The binder covered a largely helical surface of an RCK N-terminal domain-containing protein from Chloroflexota, where exposed hydrophobic side chains lay among polar ones and short loops formed the edges. The binder itself was a 66-residue minibinder with two helices.

Target sequence: MYYSFKHEFLINNSYTYQMTEEKLQQNHEIKKLRIVILGYNNFTTSIIQKFHEESSSVSIICDLEKIPPVHKKNFLNQNNINLHQITNSLINDFSNVRIKESDLFLAVTDSDLLNLMAIQISQNIFHIPKNKAMCIISNEDLAKIYINIGIKCINTSHVITENISNELNRQ

Starting binder sequence: MSKKLSKEQKEKIKDLLRKNKPILKKLWDVYNSDDSDDDKDKKYDKLQEQFYKNLKKIQKIVKESD

Here is the predicted structure of the unmutated complex.
Amino acid sequence: MYYSFKHEFLINNSYTYQMTEEKLQQNHEIKKLRIVILGYNNFTTSIIQKFHEESSSVSIICDLEKIPPVHKKNFLNQNNINLHQITNSLINDFSNVRIKESDLFLAVTDSDLLNLMAIQISQNIFHIPKNKAMCIISNEDLAKIYINIGIKCINTSHVITENISNELNRQ
Amino acid sequence: MSKKLSKEQKEKIKDLLRKNKPILKKLWDVYNSDDSDDDKDKKYDKLQEQFYKNLKKIQKIVKESD
């Protein structure tokens, strides 16, 4: 069963038993998500666009030189998007974005190995729950290994081919 | 595309996964230590490199089964 990541996550946060003055005053609105994204690419921009109305903040850890200047200017004009320069120390990078306070961590760099290292550091040093963290892995066999040890990995080629197969079966 | 891994390859991958557990514990210990920020950064770099090398070995085993 493929839960929408947005749907599952929103349900968990919408039913928290801790109430604040803000939540009581806005009881017909869904609480907005704090999202941390490792990497900048088409997945990153699609995630920002998809969760635009459901996020209170998005912190992006990436090589800032790879962001086109026009996009960087647009992000700086949005108060809820924060850009962080990736370093050689993921632990410092994650501390600086306050990853413990995030509702969702997504490791979506172009490197499978960086994504796998990042997800394991987030879980073992910052104690991010398994249902709050996800990574993208391009190699299917590598993804299967880490899924078997309880890491939420999405293999993009597999998702695409499954969608193609499902479309063929509907006809 | 996916090729079945041999029992020997599966055991090697399990060993590499086990080797990374104490590296994560050492990273946790450095994170909570009283070391200076500069000393912590040096230890993070070394430990993260060791962790990454074990991931590379797992990736290599997976690719060799193709």
């Amino acid at each position: 069963m493929y839960y929408s990541f947005k749907h599952e996550f929103l349900i968990n946060n919408s039913y928290t038993y801790q109430m604040t003055e803000e939540k009581l005053q806005q009881n017909h609105e869904i609480k907005k998500l704090r999202i941390v994204i490792l990497g900048y690419n088409n997945f990153t921009t699609s995630i920002i666009q998809k969760f635009h109305e459901e996020s209170s903040s998005v912190s992006i850890i990436c090589d800032l030189e790879k962001i086109p200047p026009v996009h960087k200017k647009n992000f700086l004009n949005q108060n809820n998007i924060n850009l962080h320069q990736i370093t050689n120390s993921l632990i410092n990078d994650f501390s600086n974005v306050r990853i413990k306070e995030s509702d969702l961590f997504l490791a979506v760099t172009d490197s499978d190995l960086l994504n796998l290292m990042a997800i394991q550091i987030s879980q073992n040093i910052f104690h991010i729950p398994k249902n709050k963290a996800m990574c993208i892995i391009s190699n299917e066999d590598l993804a299967k290994i880490y899924i078997n040890i309880g890491i939420k990995c999405i293999n993009t080629s597999h998702v695409i081919t499954e969608n193609i197969s499902n479309e063929l079966n509907r006809q | 595309m996916s090729k079945k891994l041999s029992k020997e390859q599966k055991e090697k991958i399990k060993d590499l996964l086990r080797k990374n557990k104490p590296i994560l514990k050492k990273l946790w210990d450095v994170y909570n230590s009283d070391d200076s920020d500069d000393d912590k950064d040096k230890k993070y770099d070394k430990l993260q490199e060791q962790f990454y090398k074990n991931l590379k070995k797992i990736q290599k085993i997976v690719k060799e089964s193709d």

All structures and outcomes here came from computational prediction, and none was measured in a laboratory. Below, residues numbered up to 66 belong to the binder, and those from 88 onward to the target.

Initially, binder helix 1 ran from target I145, Y146 and I149 past Q120 and N124 to I91 and I125. Helix 2 returned from N92 and the N88 loop across M117, L116 and L113, and both binder termini lay near D141. Each variant was made from, and compared with, the best design up to that point, called the working design.

## Variant 1: I13E/L27Q

The binding prediction for I13E/L27Q was a large loss. In helix 1, I13 had rested against target I145, and L27 against I91 and I125. The variant could not be placed on the target with confidence. Both replacements put polar groups where hydrocarbon had met hydrocarbon, a likely cost, although their separate effects were unknown. The starting sequence remained the working design.

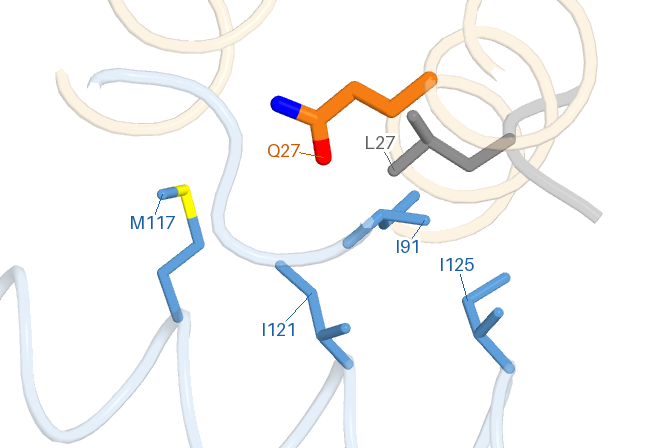
L27Q is shown near target I91, M117, I121 and I125, with the old side chain gray, the new one orange and target residues blue. Throughout, dashed lines are the polar contacts of just the one model drawn; the description keeps to bonds found in a majority of the models.

## Variant 2: Y52F/Q59I

As modeled, Y52F/Q59I appeared to leave binding about the same. In helix 2, F52 kept the tyrosine's contacts with target L113 and M117 and added L114, suggesting that the hydroxyl was dispensable. Position 59 moved from L113 to L142. Elsewhere, L27 left I91 and I125, W28 exchanged H127 for I91, Y31 reached N92 and Y44 reached S89. Neither replacement was kept.

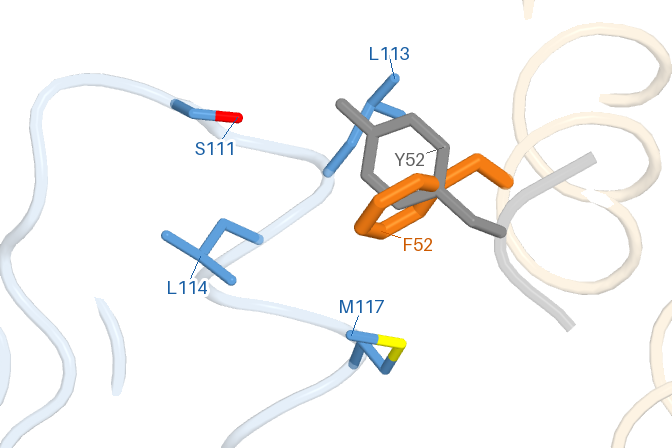
Y52F is shown with target S111, L113, L114 and M117.

## Variant 3: L24V/D38G/Y44I

In the prediction, L24V/D38G/Y44I seemed to hurt binding severely. The shorter V24 in helix 1 met target I121 and I125 in place of Q120 and N124. In helix 2, I44 touched N88 and S89, whereas the tyrosine had touched I91 and N92. Position 38 had no persistent contact in either form, although glycine can destabilize a helix. Smaller interface side chains or a less stable helix could each have contributed, and the variant was discarded.

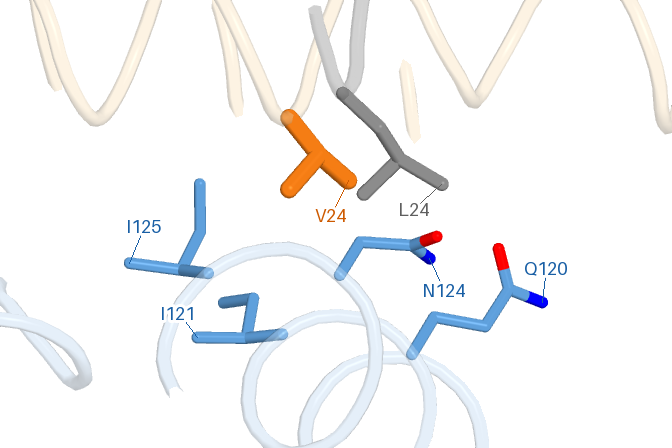
L24V is shown with target Q120, I121, N124 and I125.

## Variant 4: L55V

The affinity of L55V was estimated to be higher than that of the working design. In helix 2, the leucine had contacted target L113, L116 and M117, while the valine contacted L113 and L142. A compact hydrophobic side chain may have let the helix sit more comfortably here. L27, W28, Y31 and Y44 rearranged as in variant 2, which had brought no gain, so those shifts alone did not explain the result. L55V was carried forward.

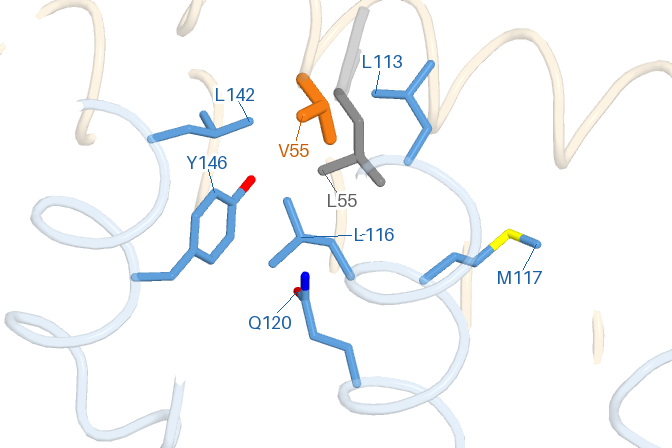
L55V is shown with target L113, L116, M117, Q120, L142 and Y146.

## Variant 5: F51L/Y52W

For F51L/Y52W, the computed outcome was a large loss of binding. F51, in the middle of helix 2, had lain against target L116, M117 and Q120; leucine kept M117 and turned to I121. The bulkier W52 retained L114 and M117 but lost L113. The whole binder shifted, gaining contacts near its N-terminus with D141 and I145 while W28, Y31 and Y44 lost theirs with I91, N92 and S89. Reshaping this central pair probably unseated it, and neither replacement was retained.

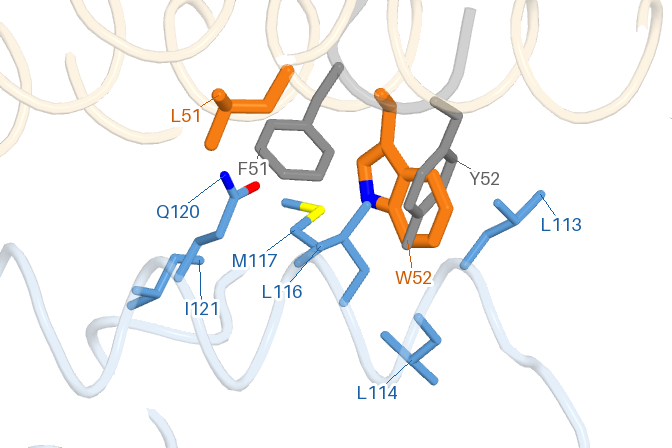
F51L and Y52W are shown with target L113, L114, L116, M117, Q120 and I121.

## Variant 6: Y31N/V55Y/Q59H

Modeling indicated that Y31N/V55Y/Q59H impaired binding. N31 stayed against target I91 and formed hydrogen bonds to S89 and N92. Y55 left L113 and L142 for L116, Q120 and Y146, hydrogen bonding to Q120, while H59 stayed at L142 and bonded to Y146. However, L17 lost Y146, I58 lost I145 and V62 lost D141. The large ring at 55 may have pushed this end of the binder away, outweighing the new hydrogen bonds. The variant was not adopted.

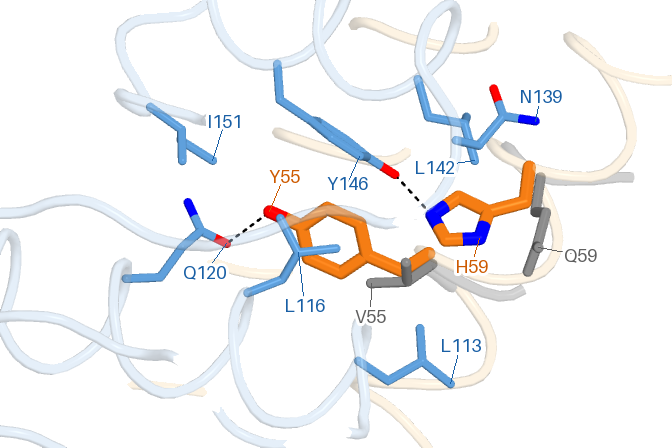
V55Y and Q59H are shown with target L113, L116, Q120, L142 and Y146.

## Variant 7: Y44K

Y44K seemed, by computation, to be very damaging to binding. The tyrosine in helix 2 had leaned on S89 in the target loop, and with lysine no reliable complex emerged. This single replacement suggested that a flexible, charged chain could not stand in for the broad ring, which may also have braced the binder's own helices. Y44 was kept.

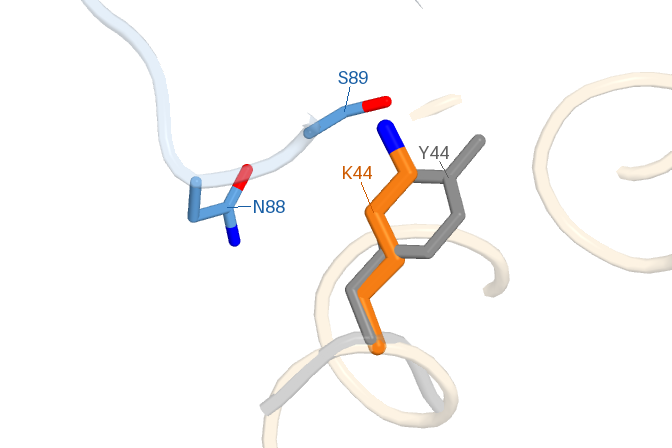
Y44K is shown near target N88 and S89, with the variant laid onto the earlier design's pose.

## Variant 8: Y31K/Y52I/Q59N

The estimated affinity of Y31K/Y52I/Q59N fell far below that of the working design. Y31 had contacted target I91 and N92, Y52 had covered L113, L114 and M117, and Q59 had touched L142. The variant's position on the target was too uncertain to assign new contacts. Removing aromatic rings from two separate patches was a plausible cause, and the working design stood.

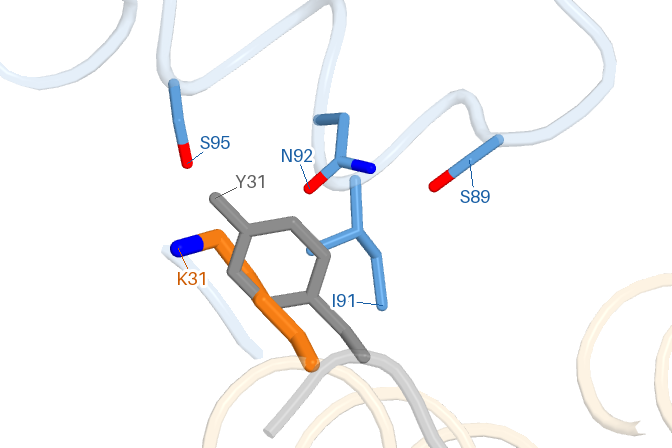
Y31K is shown near target S89, I91, N92 and S95.

## Variant 9: S2P/Q48A

The binding prediction for S2P/Q48A was a gain. In the N-terminal loop, S2 had no lasting contact in the working design, whereas proline settled against target D141 and I145. In helix 2, A48 kept M117 but gave up the glutamine's hydrogen bond to the N88 backbone. Nearby, the D41 backbone and the Y44 ring engaged N88, while I58 and V62 lost I145. Proline may have steadied the terminus, and alanine may have allowed a closer approach to the target loop. Their contributions were not separated, and both were carried forward.

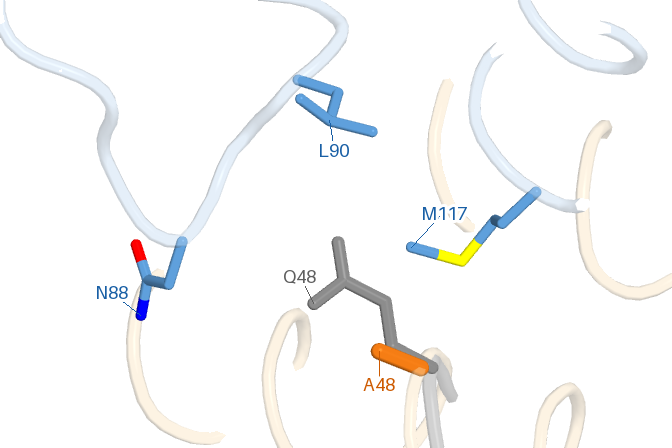
Q48A is shown with target N88, L90 and M117.

## Variant 10: F51M

When modeled, F51M appeared to impair binding greatly. The phenylalanine had spanned target L116, M117 and Q120, and methionine yielded no trustworthy binding arrangement. Since this was the only change, hydrophobicity alone was apparently insufficient at position 51, and the flat, rigid ring probably mattered. F51 was retained.

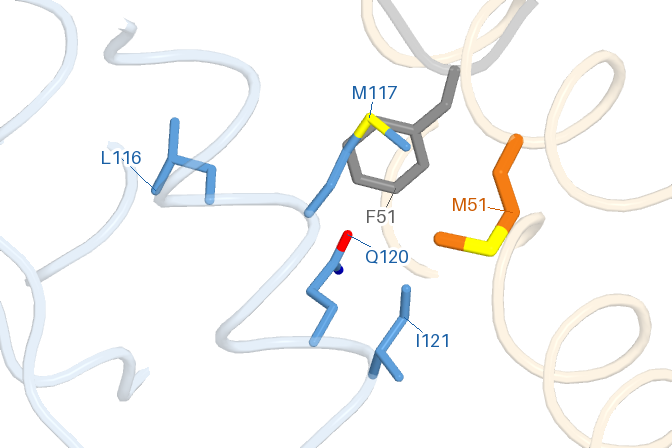
F51M is shown near target L116, M117, Q120 and I121.

## Variant 11: A48V/K56M

A48V/K56M was predicted to hurt binding badly. V48 touched target M117, as alanine had, but M56 only grazed L113, against which the lysine had rested. The hydrogen bonds from the D41 backbone and from D45 to target N88 both disappeared. The branched valine may have held helix 2 away from that loop, although K56M could also have contributed. Both replacements were dropped.

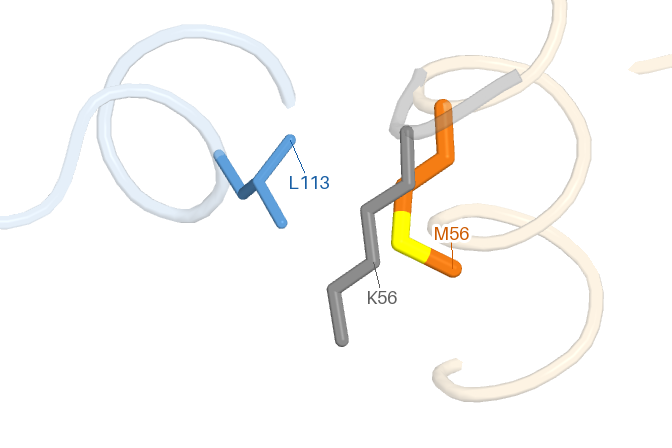
K56M is shown with target L113.

## Variant 12: L24V/Y44P

Affinity for the target was estimated to be much lower with L24V/Y44P. L24 had reached target Q120, N124 and I125, and Y44 had lain along N88 and S89. No dependable placement was obtained for the variant. Proline both removed the ring and probably disrupted helix 2, so the share due to the shorter valine remained unclear. The working design was unchanged.

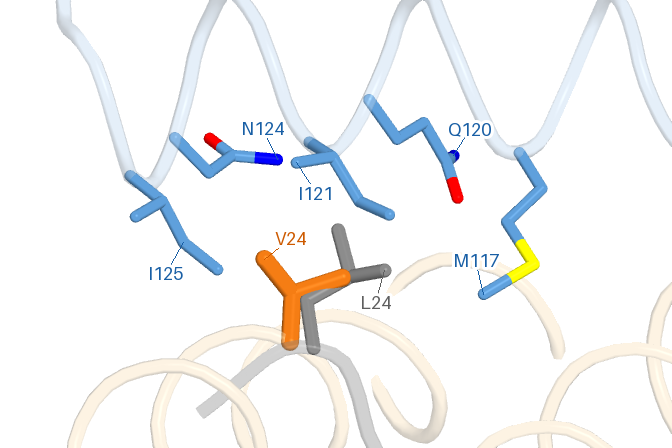
L24V is shown near target M117, Q120, I121, N124 and I125.

## Variant 13: D45Q

The computed result for D45Q was a loss of binding. The aspartate in helix 2 had hydrogen bonded to target N88, whereas glutamine merely touched it. D41 also switched from a backbone to a side-chain bond with N88. The shorter, charged carboxylate was presumably the better placed partner for the asparagine amide, and D45 was kept.

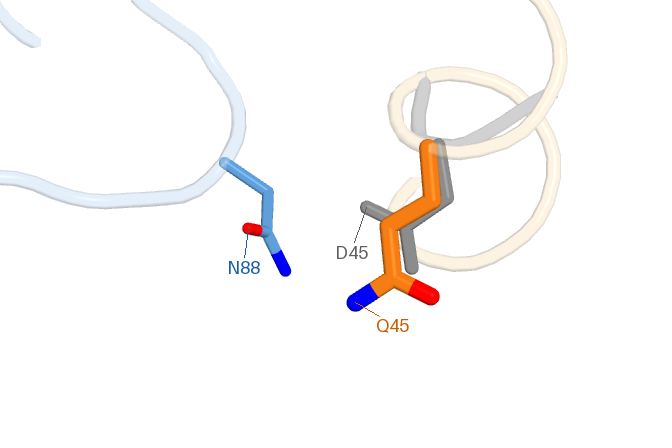
D45Q is shown with target N88.

## Variant 14: A48Q/F51L

In the model, A48Q/F51L appeared to weaken binding sharply. The restored Q48 left target M117 and hydrogen bonded to the L90 backbone, while L51 kept M117 but lost L116 and Q120. The binder shifted toward new N-terminal contacts as in variant 5, and L24, W28 and Y31 lost I125, I91 and N92, respectively. F51L was common to both variants and was therefore the likelier cause. Neither replacement was taken up.

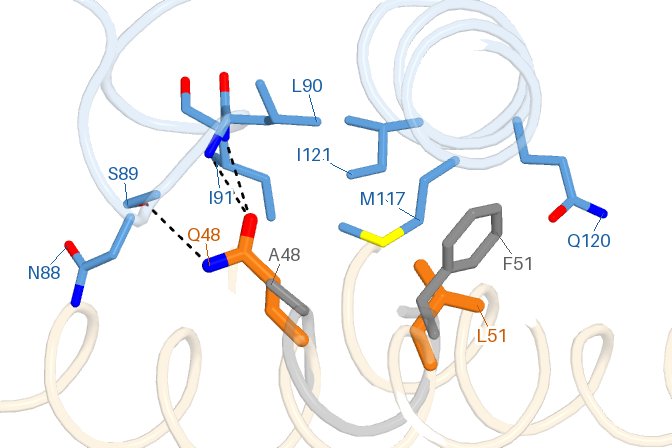
A48Q and F51L are shown with target N88, L90, M117, Q120 and I121, with the old binder laid onto the new pose.

## Variant 15: K25Y/D41S/Q59I

By prediction, K25Y/D41S/Q59I seemed to help binding. In helix 1, K25 had only brushed target I125; tyrosine lay against it and hydrogen bonded to the N124 backbone. S41 kept the backbone bond to N88 and added one from its hydroxyl. I59 contacted L142, as glutamine had, but offered a nonpolar surface. Each change was chemically plausible, although none was isolated and Q59I had been part of the neutral variant 2. All three entered the working design.

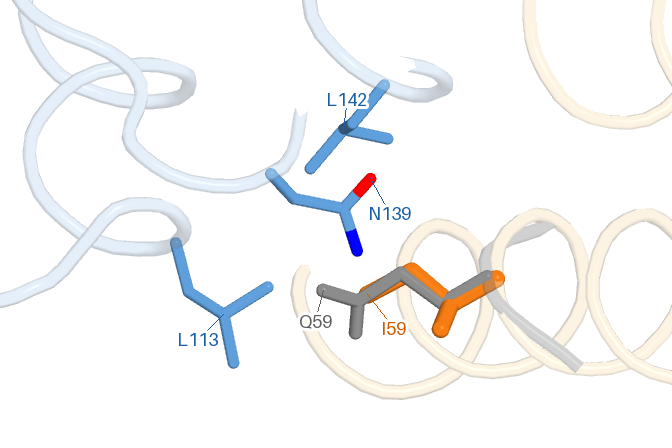
Q59I is shown with target L113, N139 and L142.

## Variant 16: Y52F

The affinity of Y52F was estimated to be close to that of the working design. Phenylalanine covered target L113, L114 and M117 just as tyrosine had. In agreement with variant 2, the ring seemed to do the work on this hydrophobic patch, with little contribution from the hydroxyl. Y52 stayed in place.

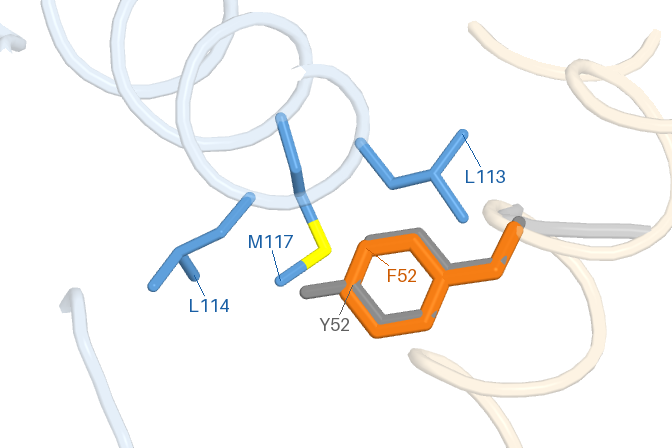
Y52F is shown with target L113, L114 and M117.

## Variant 17: L24V/F51D

The binding prediction for L24V/F51D was a large loss. L24 and F51 had approached target Q120 from the two binder helices, with L24 also covering N124 and I125, and F51 covering L116 and M117. The variant's binding geometry was left unresolved. Burying a carboxylate in place of the ring was probably costly enough to mask any effect of L24V. The variant was set aside.

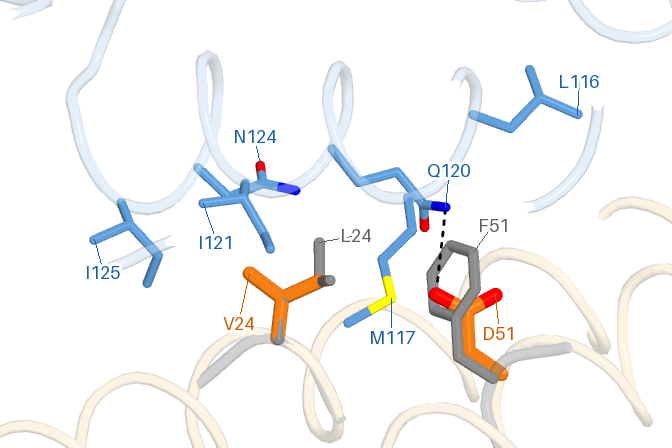
L24V and F51D are shown near target L116, M117, Q120, I121, N124 and I125.

## Variant 18: W28N/F51Y/Y52F

As modeled, W28N/F51Y/Y52F appeared to have little effect on binding. N28 still touched target I91 and I125 despite its smaller size, and F52 preserved the tyrosine's contacts. Y51 remained against L116 and M117 and hydrogen bonded to Q120 and the L116 backbone. Its tolerance, unlike that of the other replacements at 51, supported a need for an aromatic ring, although a gain there could have offset a loss at 28. The working design was retained.

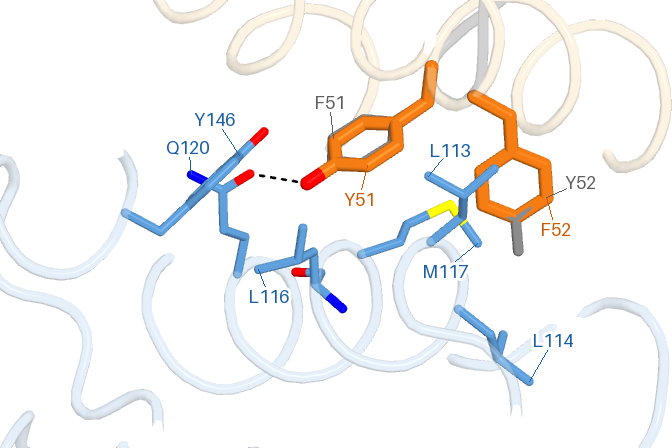
F51Y and Y52F are shown with target L113, L114, L116, M117, Q120 and Y146.

## Variant 19: P2R/Y52I

In the computed complex, P2R/Y52I seemed to hurt binding. P2 had rested against target D141, K144 and I145. Arginine formed salt bridges with E140 and D141 but brought its positive charge close to K144. I52 held L113 while losing L114 and M117, and L24 gained I121. The exposed salt bridges apparently did not compensate for the lost packing at one or both positions, and neither replacement was kept.

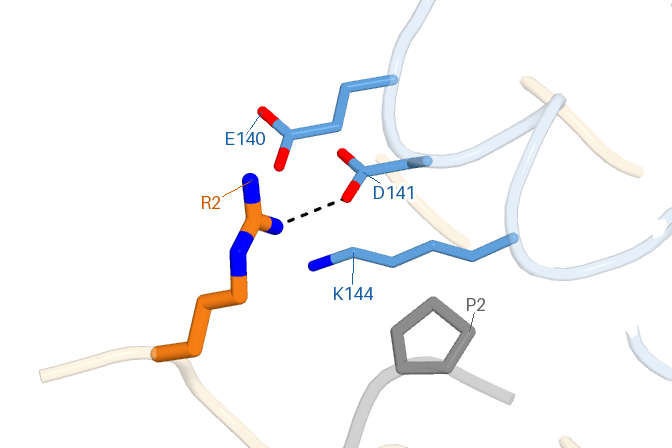
P2R is shown with target E140, D141 and K144, with the old binder laid onto the new pose.

## Final design and target preferences

The best design was variant 15, which differed from the start by S2P/K25Y/D41S/Q48A/L55V/Q59I. It was predicted to bind far better than the starting design, with a confidently modeled interface.

Final binder sequence: MPKKLSKEQKEKIKDLLRKNKPILYKLWDVYNSDDSDDDKSKKYDKLAEQFYKNVKKIIKIVKESD

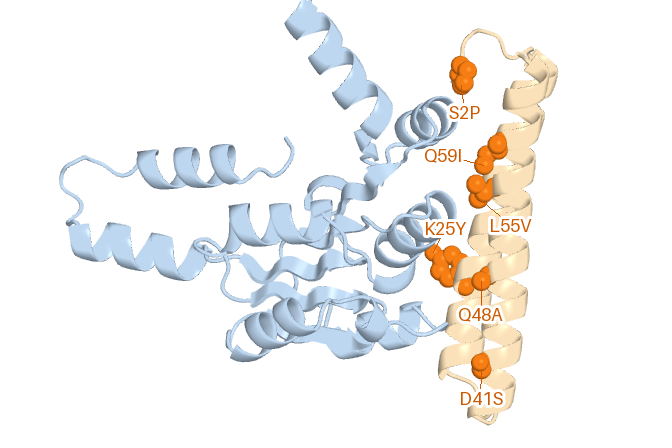
The whole final complex is shown with the target pale blue, the binder pale orange and the side chains that differ from the start as orange spheres.

At the center of the interface, the predictions favored an aromatic ring at binder position 51 against target L116, M117 and Q120, and tyrosine or phenylalanine at 52 over L113, L114 and M117. Valine was preferred to leucine at 55, beside L113 and L142. At the target's N88 loop, they favored tyrosine at 44 and aspartate as a hydrogen bond acceptor at 45.

Other preferences rested on combined replacements: proline at 2 against D141 and I145, tyrosine at 25 at N124 and I125, serine at 41 bonding to N88, a small alanine at 48 and isoleucine at 59 against L142. I13, L24 and Y31 maintained helix 1 packing, and every variant that altered them had lower predicted binding, although none was changed alone.

The predictions argued against non-aromatic side chains at 44 and 51 and, less directly, against isoleucine at 52, added bulk at 48 or 55, and glycine or proline within helix 2. New hydrogen bonds and salt bridges were favored only where the surrounding hydrophobic and aromatic packing was preserved.